Interviewer: What surface does this nanobody cover?

Designer: A largely helical face, with neighboring loops, of an Asp23/Gls24 family envelope stress response protein from Anaerococcus. All structures and binding effects here are computed, and none has been tested experimentally.

Interviewer: We number each chain sequentially. The target is: MSGSFINGSVKIADEILDQIAVAAASDVYGVYCEDNQDKSFRLHKRNSKSKVKKHGENLHFTLDVNFDRNINVRKTVKKIQENVKNIVENMTGISVTRVDVNVGNLEI

The starting binder is: QVQLVESGGGLVQAGGSLRLSCAASGSSRIIGAWGWYRQAPGKQRELVAAIFISGTTIYADSVKGRFTLSRDNAKNTVYLQMNSLKPEDTAVYYCNVAYGGSYWGQGTQVTVSS

A model of the two together, with the target as the first chain:
């Protein structure tokens, strides 16, 4: 089992994992995870816009996001999933095997 | 292909300050999340602070209000300003950048004496 913790284990609370996931999702163009108000307030406390669950040694995230107008939905969801997975895995060494994205301000 | 070099560590008295730097080379553009981690003897490595592409920062509770993470994109460098240092902050501090892979520095020792 190589590669799960390349530089050893990293101690991270679930609240920090949720904050990382929200920050990673919000780095994607046209994506915001709260109302268009102060995002910094929301990142200072447990964030209801991300829910991490442990499945064995893996992480599953469920994110509630909003998109700006005129955003390619399919492409943007994929970028969120890729960026959340990449950032969390690289920062923590914990494998992310599922990222579910709910887009709250969009009718499909 | 990305190399990270930490600097700024050393010995300091409690209450003092240090500024750590982490410079990346091997690419003209590093777009990703940066993190500072620390590991004290006999303890697990822990996340201290992170800065994301947007500029959003996250801090461990143990350092909030005392440590400030900043980034200079022109220099591919992040800084950790550490104020009001305590003996408990003694550790090897590691820099990491996360984008398309995980890249780590070799670490810099910070020792806070009482």
């Amino acid at each position: 089992m190589s590669g799960s913790f390349i530089n050893g284990s990293v101690k991270i609370a679930d609240e920090i994992l949720d904050q990382i996931a929200v920050a990673a999702a919000s780095d994607v163009y046209g994506v915001y995870c709260e109302d268009n108000q102060d995002k910094s307030f929301r990142l200072h406390k447990r964030n209801s816009k991300s829910k991490v669950k442990k499945h064995g040694e893996n992480l599953h995230f469920t994110l509630d996001v909003n998109f700006d107008r005129n955003i390619n939905v399919r492409k943007t969801v994929k970028k969120i999933q890729e960026n959340v997975k990449n950032i969390v895995e690289n920062m923590t060494g914990i494998s992310v095997t599922r990222v579910d994205v709910n887009v709250g301000n969009l009718e499909i | 292909q990305v190399q990270l070099v930490e600097s700024g560590g050393g010995l300091v008295q409690a209450g003092g300050s240090l500024r750590l730097s982490c410079a990346a080379s091997g690419s003209s553009r590093i777009i990703g999340a940066w993190g500072w981690y620390r590991q004290a003897p006999g303890k697990q490595r822990e996340l201290v602070a992170a800065i994301f592409i947007s500029g959003t920062t996250i801090y461990a509770d143990s350092v909030k209000g005392r440590f400030t993470l900043s980034r200079d994109n022109a220099k591919n460098t992040v800084y950790l300003q550490m104020n009001s240092l305590k003996p408990e902050d003694t550790a090897v501090y590691y820099c990491n950048v996360a984008y398309g892979g995980s890249y780590w520095g070799q670490g810099t020792q910070v020792t806070v004496s009482s």

Is G101L, in CDR3, a predicted upgrade or downgrade?

Designer: A downgrade. Gly101 only grazes target Asn90, and leucine finds no lasting contact. The pose shifts, costing binder Ser102 its hold on Asn90 and binder Arg45 its backbone hydrogen bond with target Lys11. The loop may need glycine's flexibility.

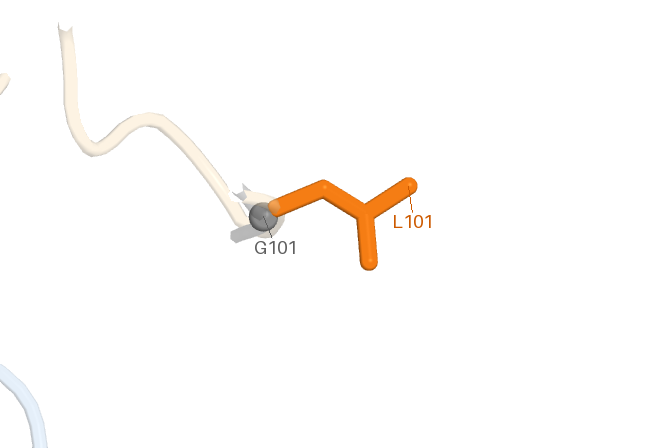
G101L, with the old binder overlaid on the new pose, old side chain gray, new orange, and no target residues (blue in other close-ups) near enough to draw. The close-ups each come from a single predicted structure, whose polar contacts are dashed; the description keeps to bonds found in a majority of the models.

Interviewer: Verdict on F52V, in CDR2?

Designer: Predicted to be detrimental. Phe52 lies against the target's hydrophobic Ile20, Ala23, Ile87 and Met91. Valine reaches only Ala23, probably underfilling the patch, and binder Ile53 loses its backbone hydrogen bond to target Asp27.

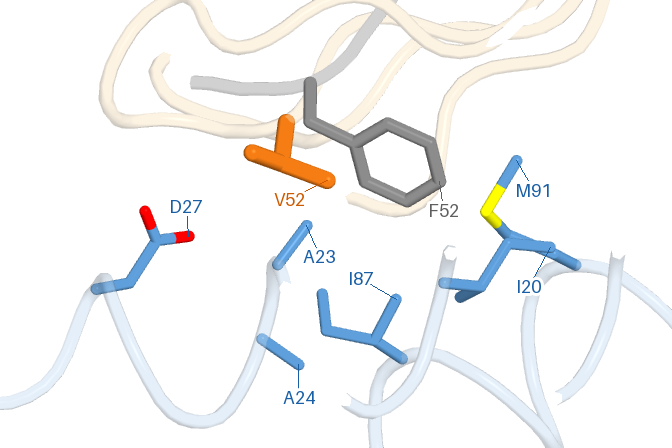
F52V with target Ile20, Ala23, Ile87 and Met91.

Interviewer: What is expected of S102G, in CDR3?

Designer: Likely improved binding, so it is carried forward. Glycine gives up serine's packing and hydrogen bond at target Asn90, and the Arg45 bond goes too. But binder Asn96 now bonds to Asn90 and binder Ala50 meets target Met91, which may more than compensate.

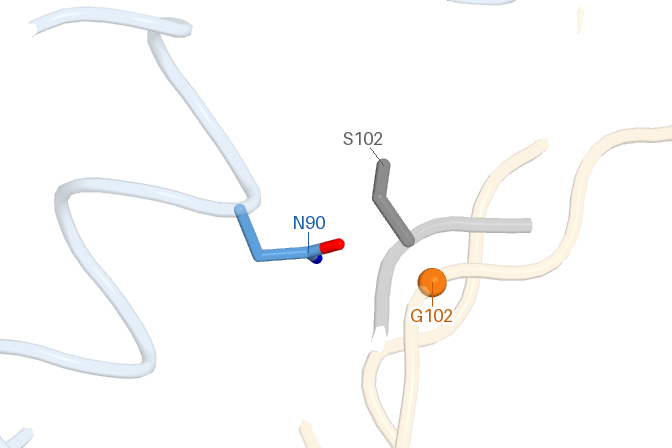
S102G with target Asn90.

Interviewer: Does F52W model as an upgrade or a downgrade?

Designer: A large downgrade. Phenylalanine sits against target Ile20, Ala23 and Met91, whereas the tryptophan variant cannot be placed reliably. The bigger ring may not fit.

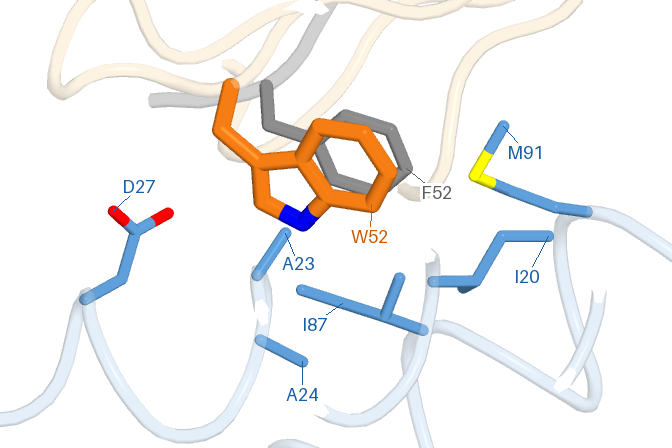
F52W with target Ile20, Ala23 and Met91.

Interviewer: Your verdict on A33M in CDR1 with Y59K in CDR2?

Designer: Strongly detrimental, by prediction. Ala33 brushes target Ile87 and Met91, and Tyr59 brushes target Ile16. With added bulk at one and a charge at the other, no dependable pose emerges. Neither mutation can be blamed alone.

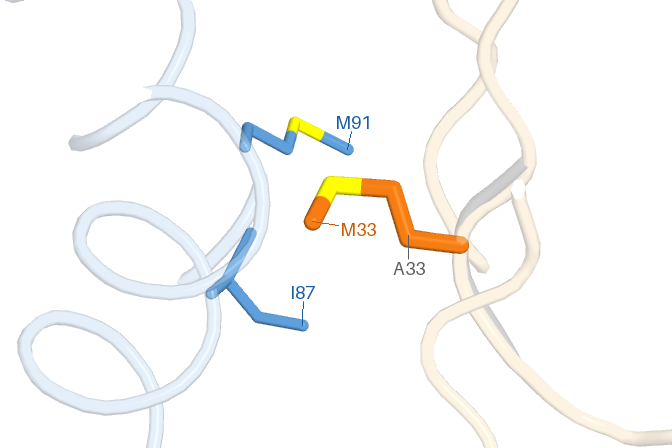
A33M, with the variant overlaid on the earlier pose, beside target Ile87 and Met91.

Interviewer: How should S54R, in CDR2, compare with the best design so far?

Designer: Likely improved, and it is kept. Ser54 hydrogen-bonds to target Asp27 through both side chain and backbone. Arginine retains the backbone bond and reaches the backbone of target Ser26 and Val31, though binder Gln44 loses a bond to target Ser9. A long, positive hydrogen-bond donor plausibly suits this acidic spot.

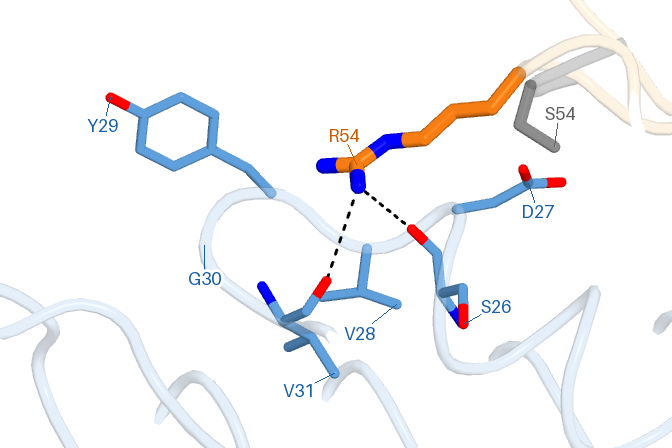
S54R with target Ser26, Asp27 and Val31.

Interviewer: R54Y: upgrade or downgrade?

Designer: A predicted downgrade. Tyrosine keeps the backbone bond and rests against target Asp27, but arginine's bonds to Ser26 and Val31 disappear. A neutral ring seems a poor substitute for that flexible, charged tip.

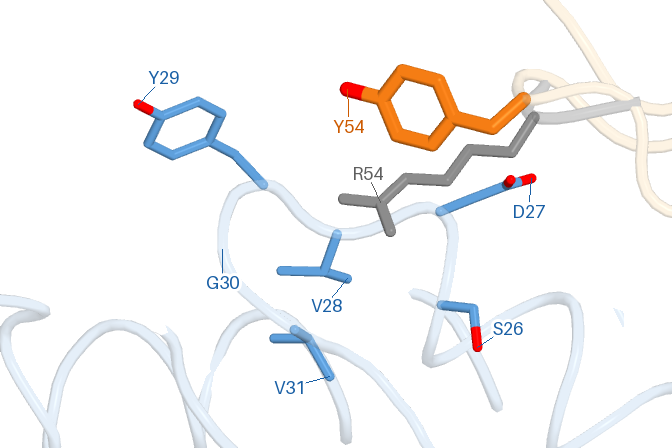
R54Y with target Ser26, Asp27 and Val31.

Interviewer: And the verdict on neighboring I53P?

Designer: Neutral in the model, so Ile53 stays. Proline still touches target Asp27 but, lacking an amide hydrogen, loses the backbone bond. Binder Ala50 and Asn96 also lose their contacts, and Arg54 its bond to target Val31. The contacts don't explain why this costs so little.

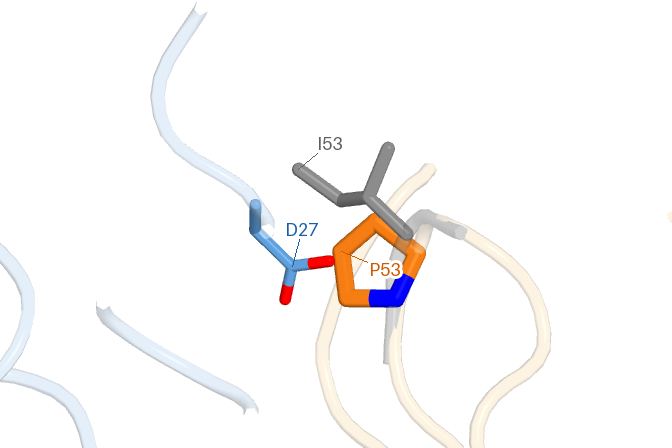
I53P with target Asp27.

Interviewer: What is the expected outcome of F52L?

Designer: Likely much impaired. Leucine touches the same target residues as phenylalanine: Ile20, Ala23 and Met91. Yet binder Tyr37 and Ala50 lose their packing with Met91, though Ala33 gains some, and Ile53 loses its bond to Asp27. The flat ring may seat the surrounding interface in a way leucine cannot.

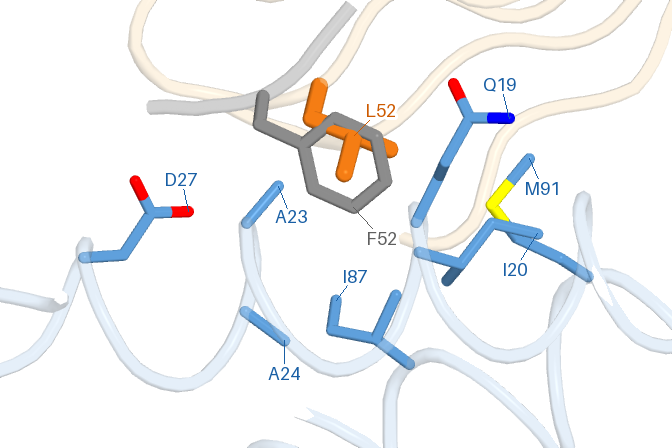
F52L with target Ile20, Ala23, Asp27 and Met91.

Interviewer: Is I58F, in CDR2, a step up or down?

Designer: A large predicted step down. Ile58 nestles against Ile16, Gln19 and Ile20 on a target helix. Phenylalanine keeps only Ile16, although binder Tyr37 picks up target Phe5. A compact, branched side chain apparently fits this helix better.

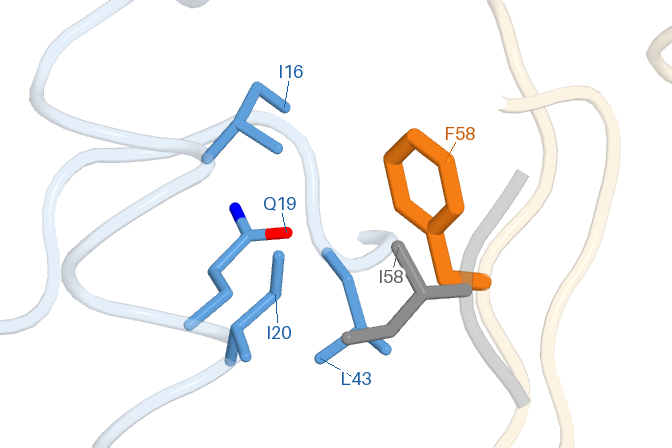
I58F with target Ile16, Gln19 and Ile20.

Interviewer: Verdict on A33L?

Designer: Predicted to be very detrimental. Leucine turns alanine's light touch on target Ile87 and Met91 into real packing, and binder Leu47 reaches Met91 too. However, binder Ala50 and Phe52 lose Met91, and Asn96 loses its bond to target Asn90. The extra bulk probably displaces better contacts.

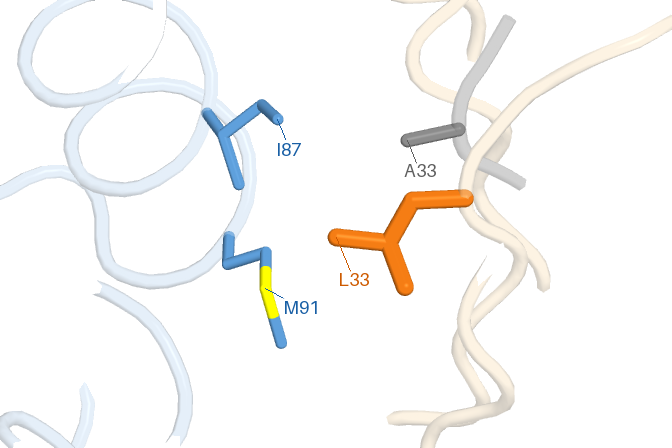
A33L with target Ile87 and Met91.

Interviewer: How is R54D expected to fare?

Designer: Likely far worse than the best design so far. Arginine bonds to target Ser26, Asp27 and Val31, while aspartate yields no trustworthy pose. Repulsion from Asp27 is a reasonable inference.

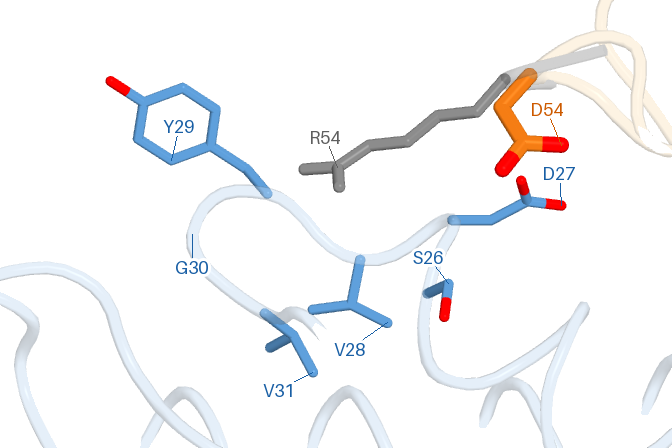
R54D with target Ser26, Asp27 and Val31.

Interviewer: Y59L: a predicted upgrade or downgrade?

Designer: Neither; a sideways move, and not adopted. Tyrosine only skims target Ile16, and leucine makes no stable contact. Binder Arg54 loses its bond to target Val31 at little apparent cost. Position 59 looks peripheral.

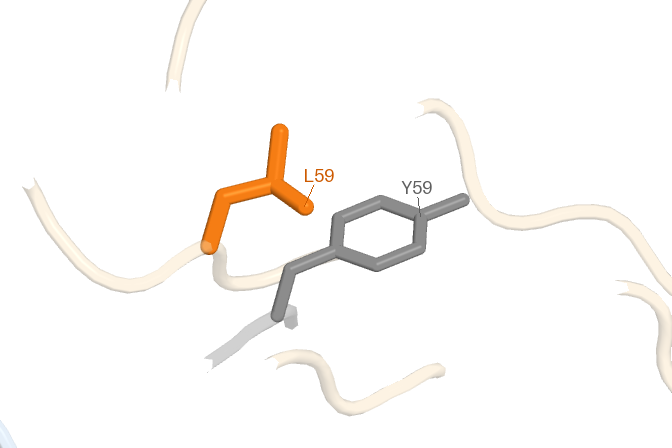
Y59L, with no target residue near enough to draw.

Interviewer: What is the verdict on G102M?

Designer: Predicted neutral, so glycine stays. Methionine lies along target Asn86 and Asn90, where glycine hardly reaches. Binder Phe52 adds target Ala24 and Asp27, while binder Ile58 loses target Ile16. Gains and losses may cancel.

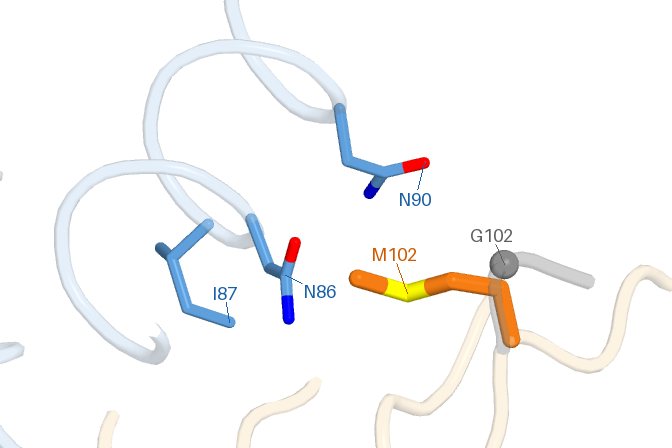
G102M with target Asn86 and Asn90.

Interviewer: What do you expect from A33P together with G102S?

Designer: Likely improved, and both are carried forward. Pro33 settles against target Ile87, while Ser102 regains its packing and its hydrogen bond to the backbone of target Asn90. Binder Gly101 also bonds to Asn90. Binder Leu47 replaces Tyr37 and Ala50 in packing against target Met91, and Arg54 loses its bond to target Ser26. Proline may add contact without crowding, but neither mutation is isolated here.

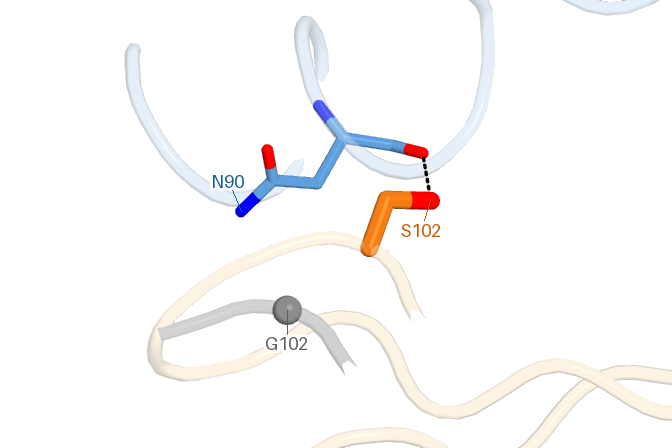
G102S with target Asn90.

Interviewer: Upgrade or downgrade for F52L with A98V, in CDR3?

Designer: A large predicted downgrade. Valine contacts target Asn90 just as alanine does. Leu52 keeps target Ala23 and Met91 but loses Ile20. Binder Ile53 lets go of Asp27 and Leu47 of Met91, though Gln44 bonds to target Ser9. The earlier F52L result makes leucine the likelier cause, but valine's share is unknown.

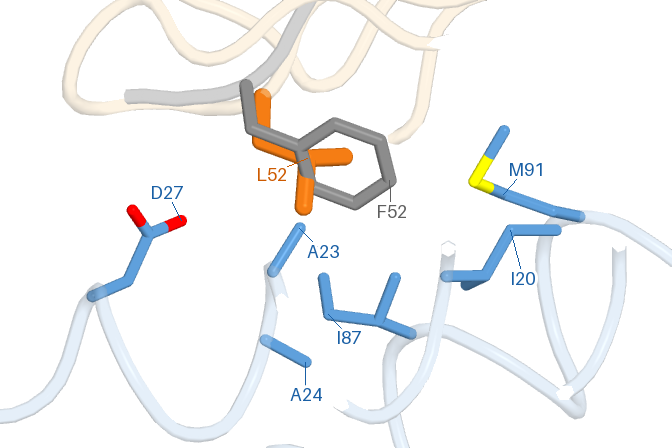
F52L with target Ile20, Ala23, Asp27 and Met91.

Interviewer: Verdict on Y99F with S102N, both in CDR3?

Designer: Detrimental, as modeled. Tyr99 lightly touches target Asn83, Ile87 and Asn90, while phenylalanine, lacking the hydroxyl, holds none steadily. Asn102 preserves serine's contacts, and Arg54 regains target Ser26. But binder Ala98 and Gly101 lose Asn90, and Gln44 loses target Lys11. Either mutation could be unsettling the loop.

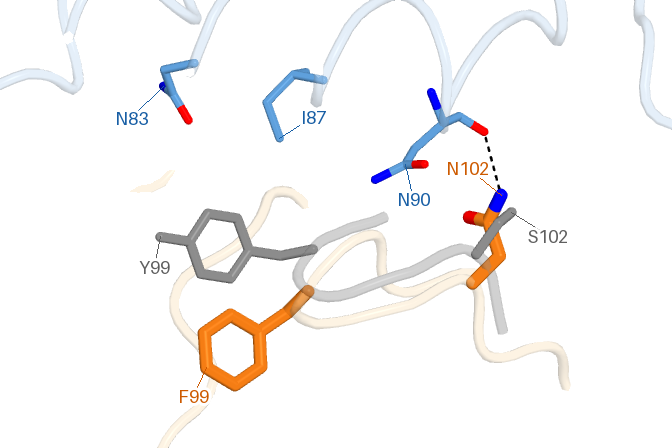
S102N and Y99F with target Asn83, Ile87 and Asn90.

Interviewer: Which design comes out best overall?

Designer: The one carrying A33P and S54R, with position 102 back at serine. It is predicted to bind far better than the start, with a confidently modeled interface. Its sequence is: QVQLVESGGGLVQAGGSLRLSCAASGSSRIIGPWGWYRQAPGKQRELVAAIFIRGTTIYADSVKGRFTLSRDNAKNTVYLQMNSLKPEDTAVYYCNVAYGGSYWGQGTQVTVSS

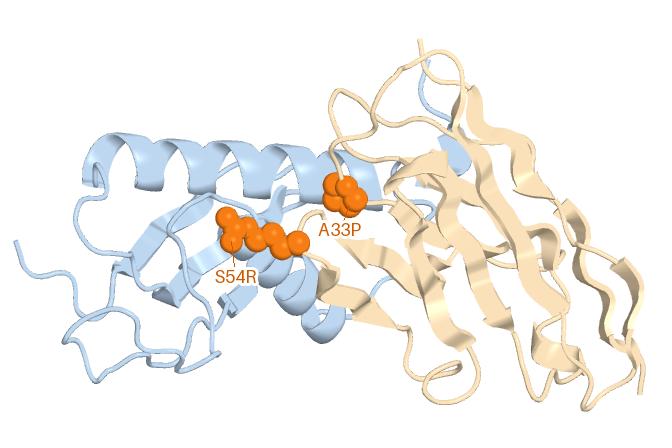
The final complex, target pale blue and binder pale orange, with the side chains changed by A33P and S54R as orange spheres.

Interviewer: So what does this target want from a binder?

Designer: The predictions favor a closely fitted hydrophobic center: binder Phe52 against target Ile20, Ala23 and Met91, Ile58 along Ile16, Gln19 and Ile20, and a compact residue such as Pro33 beside Ile87.

At target Asp27, they favor backbone hydrogen bonds from binder positions 53 and 54, with arginine at 54. Its bonds to Ser26 and Val31 are absent from the final model, so charge may matter more than any particular bond. Around target Asn90, they favor the small CDR3 residues Ala98, Gly101 and Ser102, although position 102 also accepts glycine or methionine in the Ala33 background. The framework contributes too: Tyr37 and Leu47 meet target Met91, Gln44 and Arg45 engage the loop bearing Ser9 and Lys11, and Trp104 rests against Phe5.

The predictions argue against replacing Phe52 with valine, leucine or tryptophan, putting leucine at 33 or 101, placing phenylalanine at 58, or using tyrosine or, especially, negatively charged aspartate at 54.